The target was a cytoplasmic protein from Bacillota, possibly one domain of a longer chain. The binder was a nanobody of 118 residues. Both were numbered sequentially along the chains shown.

Target sequence: MKIRDLLPIGSIVRLKDGEKRLMINGIMQSDASGDGKEYNYLGILYPEGHIGDQFQYLFNHEDIKEIVFRGYEDIERTEFLDKLTKLYEQ

Starting binder sequence: QVQLVESGGGLVQAGGSLRLSCAASGSVSSIYKMGWYRQAPGKQRDFLAVIYIDGSTNYADSVKGRFTISRDNAKNTAYLQMNSLKVEDTAVYYCAAVLEKYRRSRYWGQGTQVTVSS

Computed backbone of the complex, before any changes:
């Protein structure tokens, strides 16, 4: 998955193994304590929002079965993704 | 509620081996993944290995080839086989468990001391 093709933060999705909607609030996230993996997305519960660290979810684009809503995009986001891409492509 | 208890730590000479165990108990039907971590004095907790419910694994580069993680799903227990131990492996070793797929947060054990002497 190319970084430039990631969903924007604010996107609302459903994962293949569940019906609960999640809102994406982070991209290219490592497991906080480390399982040696990096994930495309960090999500929180929709519509609850951030209600505690125990309600955070890490997943990849292939885990998504439905994009309920695609989040906001603008030039500032495009510039951020370009910087992030350069960091990963070193 | 889930409790994790590590065992099998101790004193070992460099080049030796130890096997750690982590038993999960409490209100638990299944555990999605279990992992091992370590923390030396004055350092951050480092990831070592993780094993998923389907048996797949991932290892930190620093321990590949020396450490092997395994699990017994019926007992909700994970194991860490540590071979070719070095003095720099001296640390408190922690077990962690994630009960549900995708969930970031973990249950943690209290840790077991491993000391490798030269």
């Amino acid at each position: 998955m190319k970084i430039r093709d990631l969903l924007p933060i604010g996107s609302i999705v459903r994962l293949k193994d569940g019906e609960k909607r999640l809102m994406i609030n982070g991209i290219m996230q490592s497991d906080a304590s480390g399982d040696g993996k990096e994930y495309n997305y960090l999500g929180i519960l929709y519509p609850e929002g951030h209600i505690g660290d125990q309600f955070q979810y890490l997943f990849n684009h292939e885990d998504i079965k439905e994009i309920v809503f695609r989040g906001y995009e603008d030039i500032e986001r495009t510039e951020f993704l370009d910087k992030l891409t350069k960091l990963y492509e070193q | 509620q889930v409790q994790l208890v590590e065992s099998g730590g101790g004193l070992v000479q460099a080049g030796g081996s130890l096997r750690l165990s982590c038993a999960a108990s409490g209100s638990v039907s299944s555990i999605y993944k279990m992992g091992w971590y370590r923390q030396a004095p004055g350092k951050q907790r480092d990831f070592l290995a993780v094993i998923y419910i389907d048996g797949s694994t991932n290892y930190a580069d620093s321990v590949k080839g020396r450490f092997t993680i395994s699990r017994d799903n019926a007992k909700n227990t994970a194991y860490l086989q540590m071979n070719s131990l070095k003095v720099e492996d001296t640390a408190v070793y922690y077990c962690a468990a994630v009960l549900e797929k995708y969930r970031r947060s973990r249950y943690w054990g209290q840790g077991t001391q491993v000391t490798v002497s030269s």

The target site combined a loop carrying the acids D31 and D35 with a strand formed by Y57, L58 and F59, flanked by L15, D17, L42, D53, Q54, Q56 and D63. In the starting pose, binder CDR3 lay along that strand: the backbones of Y102 and R104 paired with those of L58 and Q56, and K101 formed a salt bridge with D17. K33 (CDR1) and R106 (CDR3) met the loop's acids, D35 and D31 respectively. Framework Y37 and F47 and CDR2 V50 and N58 covered the loop around G34 and D35.

Structures and binding effects alike were a prediction model's reasonable guesses; nothing here was measured.

## Y52->S and Y102->K

CDR2 Y52 hydrogen-bonded to target D35 and K37. CDR3 Y102 packed among L15, D17, Y57, F59 and D63, and hydrogen-bonded to D17. Status of Y52->S with Y102->K: predicted affinity fell far below the working design's, which stayed unchanged. The model settled on no reliable placement for either new residue. Swapping an aromatic ring for a flexible charged chain probably suited the L15 and F59 surface poorly, though the two mutations were not separated.

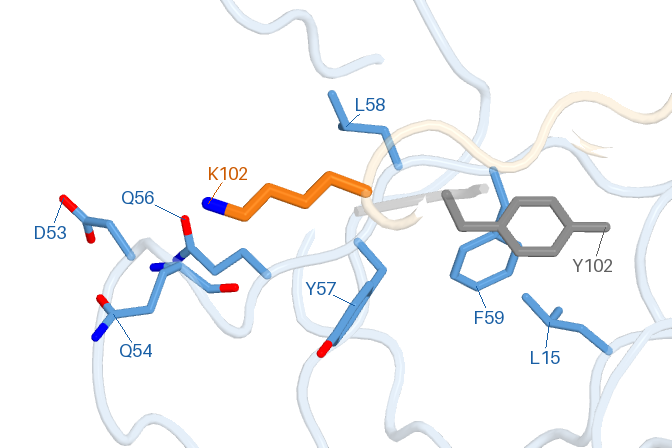
Close-up of Y102->K with target residues L15, D53, Q54, Q56, Y57, L58 and F59; the old side chain is gray, the new one orange and the target blue. Dashes in these pictures mark polar contacts in a single prediction; the description keeps to bonds found in a majority of the models.

## Y102->L and S105->T

Y102, with the same contacts as before, became leucine. CDR3 S105, which packed on Q54 and hydrogen-bonded to its backbone, became threonine. Let's talk about Y102->L with S105->T: the pair was predicted to hurt binding badly, so the working design stood. Neither new contact could be read with confidence. Leucine's side chain is greasy but cannot hydrogen-bond to D17, a plausible part of the loss.

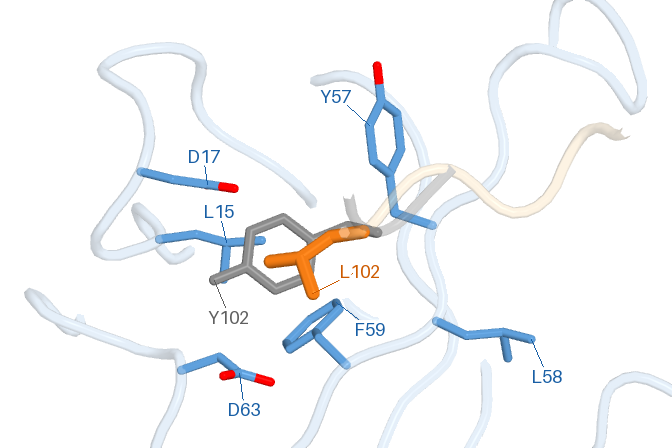
Close-up of Y102->L with target residues L15, D17, Y57, L58, F59 and D63.

## R103->P and R104->E

These neighbors sat mid-CDR3. R103 packed on Y57 and hydrogen-bonded to it and to the backbone of Q54; R104 packed on L42, Q56 and L58 and hydrogen-bonded to Q56. Predicted binding strength for the R103->P, R104->E variant seemed far lower than for the working design, which was kept. The new pose was unreliable. Glutamate reverses arginine's charge at a site rich in acids, which may have contributed.

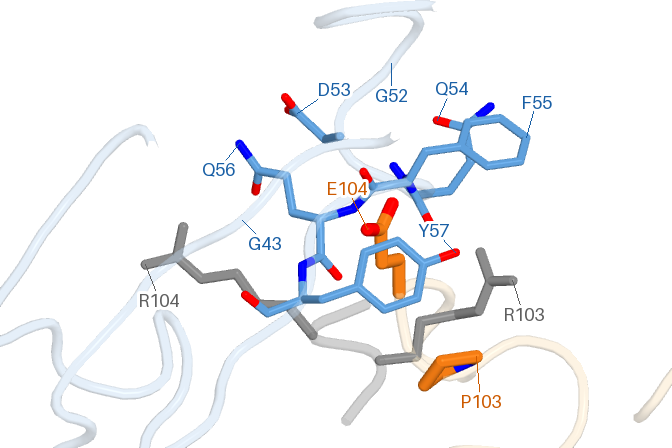
Close-up of R103->P and R104->E, laid onto the earlier design's pose, with target residues G43, G52, D53, Q54, F55, Q56 and Y57.

## V98->I and R104->L

CDR3 V98 had no steady target contact, while R104 had the contacts just described. V98->I with R104->L in the binder was expected to lower affinity for the target, and the working design was retained. No dependable new contacts emerged. Leucine keeps some greasy bulk but loses arginine's charge and side-chain hydrogen bonding, which may explain the decline.

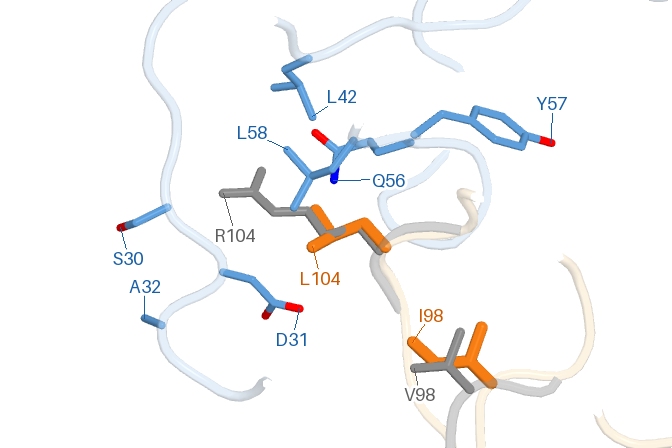
Close-up of V98->I and R104->L with target residues S30, D31, A32, L42, Q56, Y57 and L58.

## R103->G and S105->A

R103 still engaged Y57 and Q54, and S105 still packed on Q54 and hydrogen-bonded to its backbone. What was modeled was R103->G with S105->A, and it appeared to leave binding roughly unaffected; the working design was not replaced. G103 made only slight contact with Q56 and Y57, while A105 still packed on Q54. The contacts do not show why losing those hydrogen bonds cost so little.

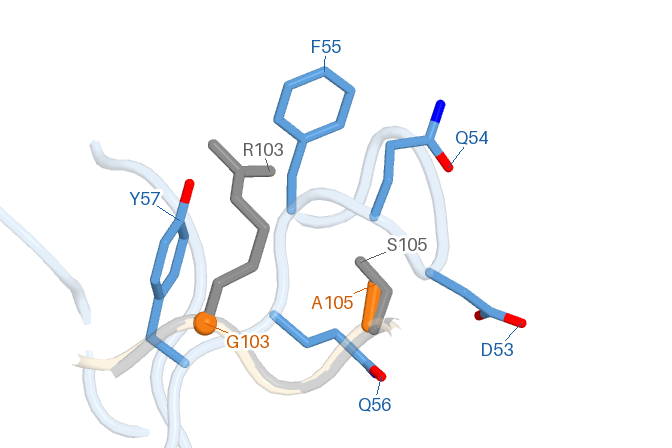
Close-up of R103->G and S105->A with target residues D53, Q54, F55, Q56 and Y57.

## Y102->H and R106->A

Y102 packed around L15 and the strand with a hydrogen bond to D17; R106 formed a salt bridge with D31. For binding to the target, Y102->H with R106->A was predicted to be beneficial, and this variant became the working design. H102 kept L15, D63 and D17 and added a side-chain hydrogen bond to L58's backbone. A106 packed on S33, and R104 exchanged its side-chain hydrogen bond to Q56 for one to Q29. Histidine's smaller polar ring plausibly suited this mixed pocket, but the share owed to each mutation is unknown.

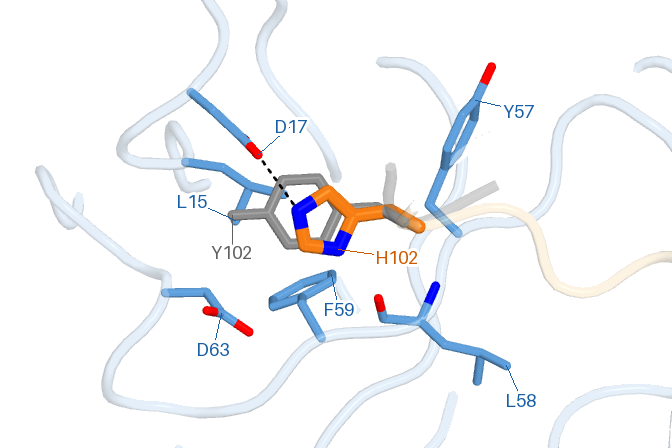
Close-up of Y102->H with target residues L15, D17, Y57, L58, F59 and D63.

## V98->I and K101->T

In the new working design, V98 lightly touched D31 and S33, and K101 was only marginally near D17. Status of V98->I with K101->T: predicted affinity improved greatly, and both mutations were carried forward. I98 now packed on D31, while T101 remained at the margin by D17. Isoleucine's extra carbon probably filled space beside the loop better, though the variant does not isolate it.

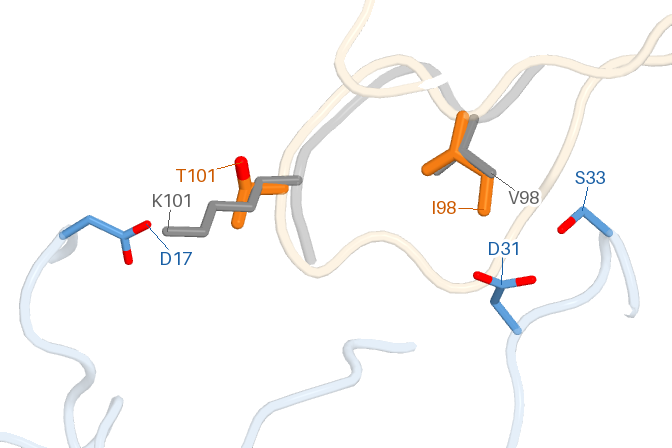
Close-up of V98->I and K101->T with target residues D17, D31 and S33.

## I98->T and S105->L

I98 packed on D31, and S105 now had only light contact with A32, D53 and Q54. Let's talk about I98->T with S105->L: it was predicted to hurt binding severely, and the working design stayed. No new contact was dependable. Threonine is smaller and more polar than isoleucine, which may have weakened the packing by the loop.

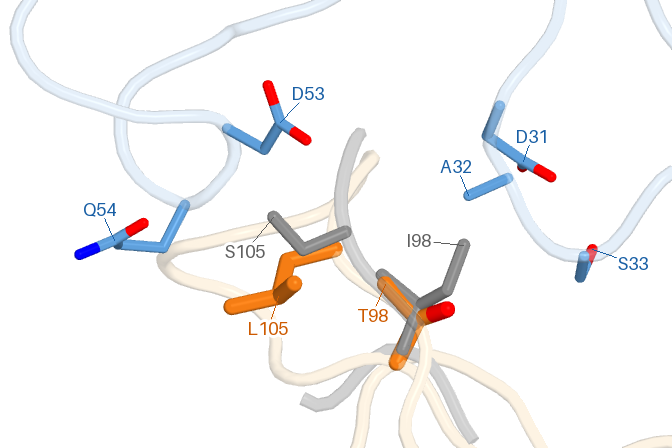
Close-up of I98->T and S105->L, laid onto the earlier design's pose, with target residues D31, A32, S33, D53 and Q54.

## V50->E and R104->F

CDR2 V50 lay lightly against D35. R104 packed on D31, L42, Q56 and L58 and hydrogen-bonded to Q29 and S30's backbone. Predicted binding strength for the V50->E, R104->F variant seemed far lower than for the working design, which was kept. Neither replacement was placed convincingly. A glutamate near D35 would be expected to repel it, a likely part of the loss.

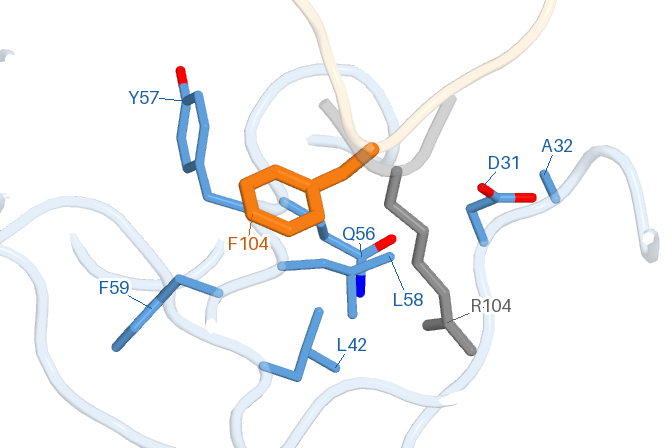
Close-up of R104->F with target residues D31, A32, L42, Q56, Y57, L58 and F59.

## K33->S, T101->S and A106->M

K33 formed salt bridges with both D31 and D35, T101 grazed D17, and A106 packed on A32 and S33. This triple mutation in the binder was expected to lower affinity sharply, leaving the working design in place. The modeled contacts were too uncertain to interpret. Losing lysine's positive charge beside two acids is a likely contributor.

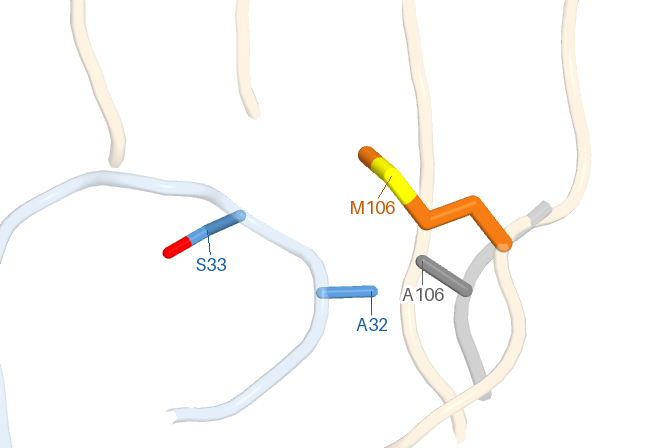
Close-up of A106->M with target residues A32 and S33.

## R103->W and A106->I

R103 packed on Y57 and hydrogen-bonded to it and to Q54's backbone; A106 sat against A32 and S33. What was modeled was R103->W with A106->I, and it appeared to impair binding strongly, so the working design continued. The model offered no firm new contacts. Both new side chains are bulky and greasy, perhaps too much so for the space available.

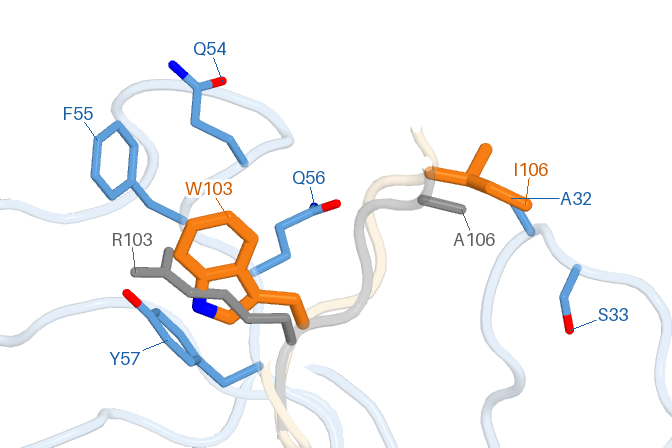
Close-up of R103->W and A106->I with target residues A32, S33, Q54, F55, Q56 and Y57.

## H102->Y, R103->Y and S105->A

H102 hydrogen-bonded to D17 and L58's backbone, R103 engaged Y57 and Q54, and S105 made only light contacts. For binding to the target, this triple mutation was predicted to be detrimental, and the working design was unchanged. Y102 recovered packing on D17 and F59 but lost the side-chain hydrogen bond to L58's backbone. Y103 kept only its packing on Y57, and R104 lost its hydrogen bond to Q29. Fewer polar contacts may explain the drop.

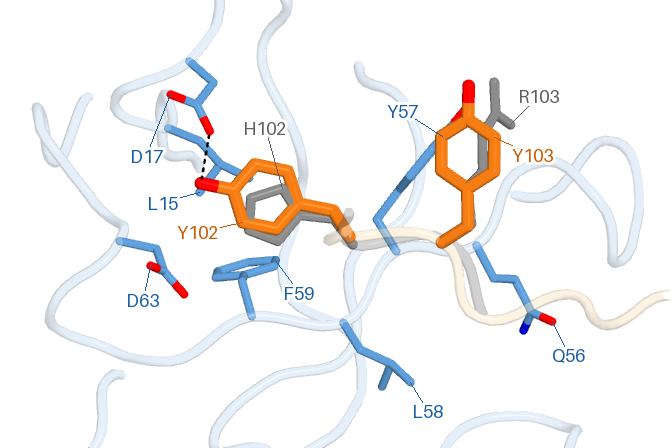
Close-up of H102->Y and R103->Y with target residues L15, D17, Q56, Y57, L58, F59 and D63.

## K33->N, R103->Q and S105->D

K33 held its salt bridges to D31 and D35, R103 its contacts with Y57 and Q54, and S105 its light ones. Status of the triple mutation: predicted affinity diminished greatly, and the working design remained. N33 had no steady target contact, Q103 made only weak ones, and D105 packed on D53. Removing positive charge while placing an acid beside D53 was probably unfavorable.

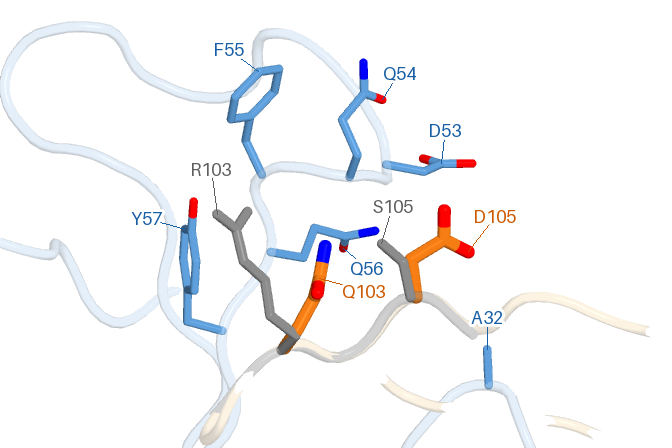
Close-up of R103->Q and S105->D with target residues A32, D53, Q54, F55, Q56 and Y57.

## H102->G and A106->Y

H102 carried the L15, D17, L58 and D63 contacts; A106 packed on A32 and S33. Let's talk about H102->G with A106->Y: it was predicted to hurt binding badly, and the working design held. The resulting pose was not trustworthy. Glycine has no side chain to replace histidine's contacts, a probable part of the loss.

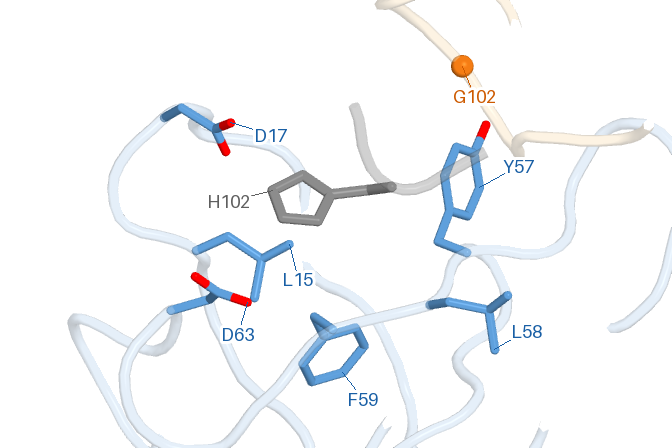
Close-up of H102->G, laid onto the earlier design's pose, with target residues L15, D17, Y57, L58, F59 and D63.

## V28->I, Y52->I and T101->G

CDR1 V28 had no steady target contact, Y52 lightly touched D35 and K37, and T101 grazed D17. Predicted binding strength for this variant seemed higher than for the working design, and all three mutations were carried forward. I28 and I52 made no steady contact; G101 brushed Y57. Elsewhere F47 packed on G34, V50 packed on D35, and N58 hydrogen-bonded to D35's backbone. The gain may reflect this resettling, but no single mutation can be credited.

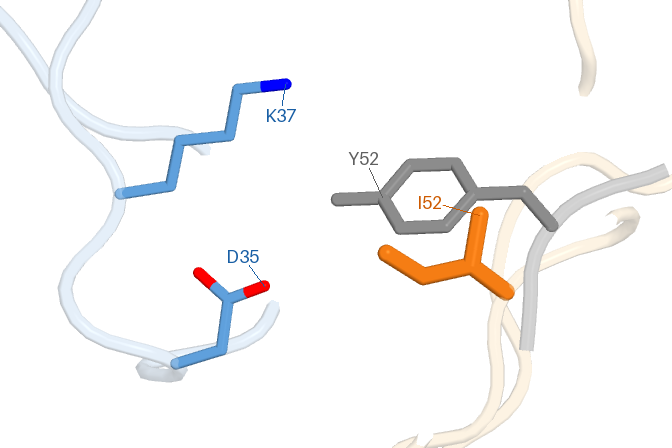
Close-up of Y52->I with target residues D35 and K37.

## H102->V and S105->Y

H102 now packed on L15 and Y57 and kept its hydrogen bonds to D17 and L58; S105 remained lightly engaged. H102->V with S105->Y in the binder was expected to lower affinity greatly, so the working design stayed. V102 retained only the backbone pairing with L58, although Y105 packed on D53 and Q54. Valine's side chain cannot hydrogen-bond, which fits the lost contact with D17.

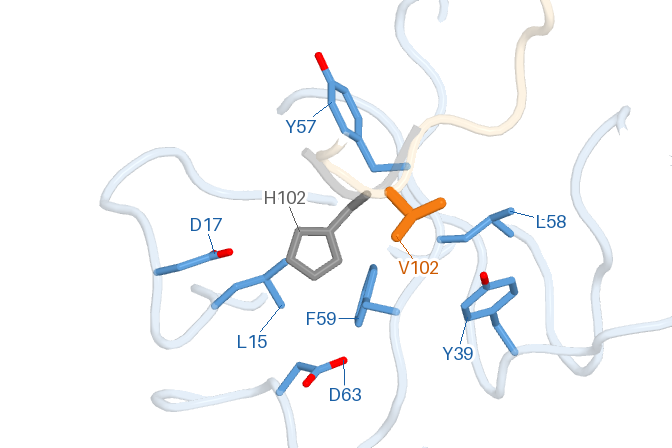
Close-up of H102->V with target residues L15, D17, Y39, Y57, L58, F59 and D63.

## I98->V and R104->L

I98 packed on D31 and S33; R104 hydrogen-bonded to Q29 and S30's backbone while packing on L42, Q56 and L58. What was modeled was I98->V with R104->L, and it appeared to impair binding severely; the working design was kept. V98 made lighter contact. L104 kept the packing and backbone pairing but lost the side-chain hydrogen bonds, suggesting that greasy contact alone was insufficient.

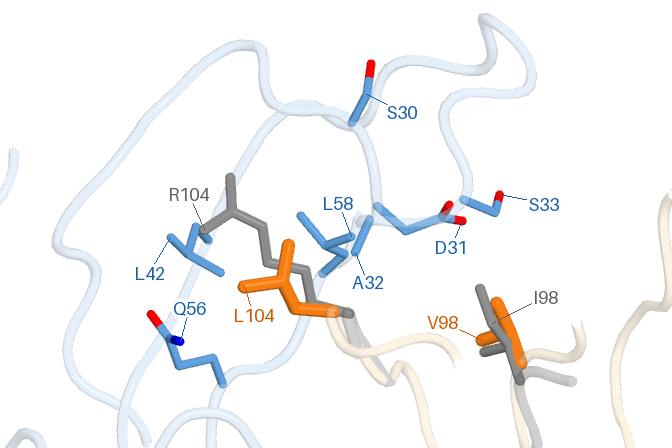
Close-up of I98->V and R104->L with target residues S30, D31, A32, S33, L42, Q56 and L58.

## Y32->N, G101->D and R103->H

CDR1 Y32 lightly touched K37 and Y39, G101 brushed Y57, and R103 packed on Y57. For binding to the target, this triple mutation was predicted to be strongly detrimental, leaving the working design unchanged. No new contact was clear enough to explain it. An added acid at 101, in the neighborhood of D17, may have been unwelcome.

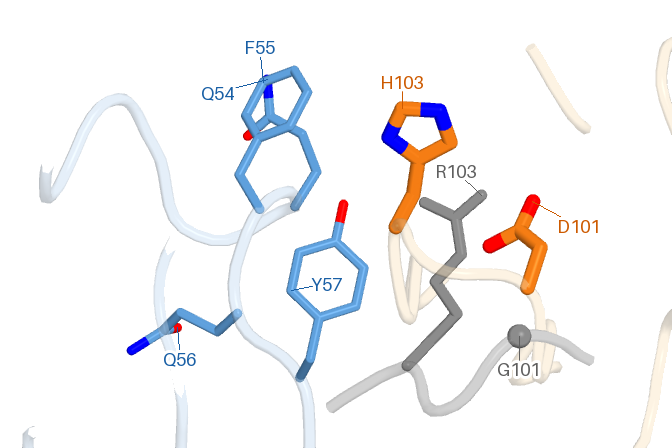
Close-up of G101->D and R103->H, laid onto the earlier design's pose, with target residues Q54, F55, Q56 and Y57.

## Y32->W and G101->I

Y32 and G101 had the same light contacts as before, and both received larger greasy side chains. Status of Y32->W with G101->I: predicted affinity diminished greatly, and the working design was retained. W32 had no steady target contact and I101 only grazed D17. I98 lost its packing on S33, and H102 exchanged Y57 for D63. Added bulk may have shifted CDR3, but the contacts do not prove it.

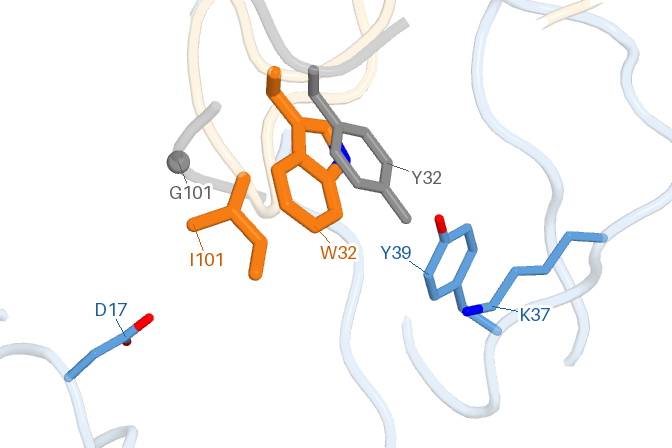
Close-up of Y32->W and G101->I with target residues D17, K37 and Y39.

## The design that emerged

The best design was the variant carrying V28->I, Y52->I and T101->G on top of the earlier gains. Relative to the start, it also contained V98->I, Y102->H and R106->A, with position 101 changed from lysine to glycine overall. Its predicted affinity was far better than the starting design's.

Final binder sequence: QVQLVESGGGLVQAGGSLRLSCAASGSISSIYKMGWYRQAPGKQRDFLAVIIIDGSTNYADSVKGRFTISRDNAKNTAYLQMNSLKVEDTAVYYCAAILEGHRRSAYWGQGTQVTVSS

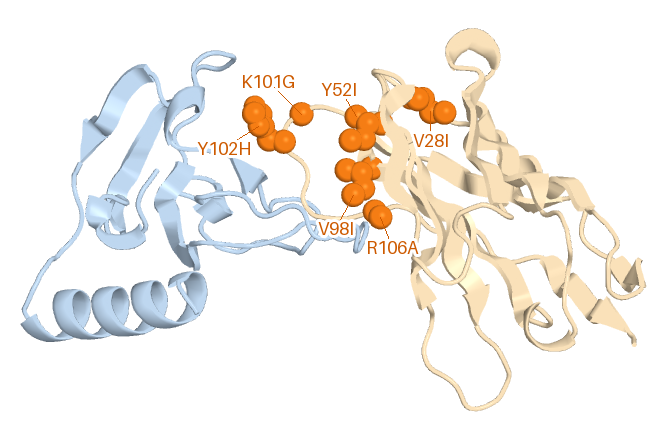
The whole final complex, with the target pale blue, the binder pale orange and the side chains that differ from the start shown as orange spheres.

## What this target wants from a binder

The predictions favored a CDR3 whose backbone pairs with the target at Q56 and L58. At 102, histidine was the best residue tried: an aromatic ring with polar groups for D17 and L58. Lysine, leucine, glycine and valine all appeared in much weaker variants, and a return to tyrosine also accompanied a loss. At 104, arginine deserves to be kept; glutamate, leucine and phenylalanine never accompanied a gain.

Against the acidic loop, the predictions favored lysine at 33, facing D31 and D35, and isoleucine at 98, packing on D31 and S33. Small alanine at 106 looked preferable to methionine, isoleucine or tyrosine, each of which came with a large loss. At 105, serine is the safe choice: alanine was tolerated in one pairing, while larger or acidic residues came with large losses.

Arginine at 103 is also a sensible default, although glycine once cost little. Glycine at 101 and isoleucine at 52 belonged to the best design, but their separate value is unproven. New acids near D17, D35 or D53, and extra bulk in CDR3, are best avoided. Most of these mutations were tested together, so they remain preferences to check one at a time.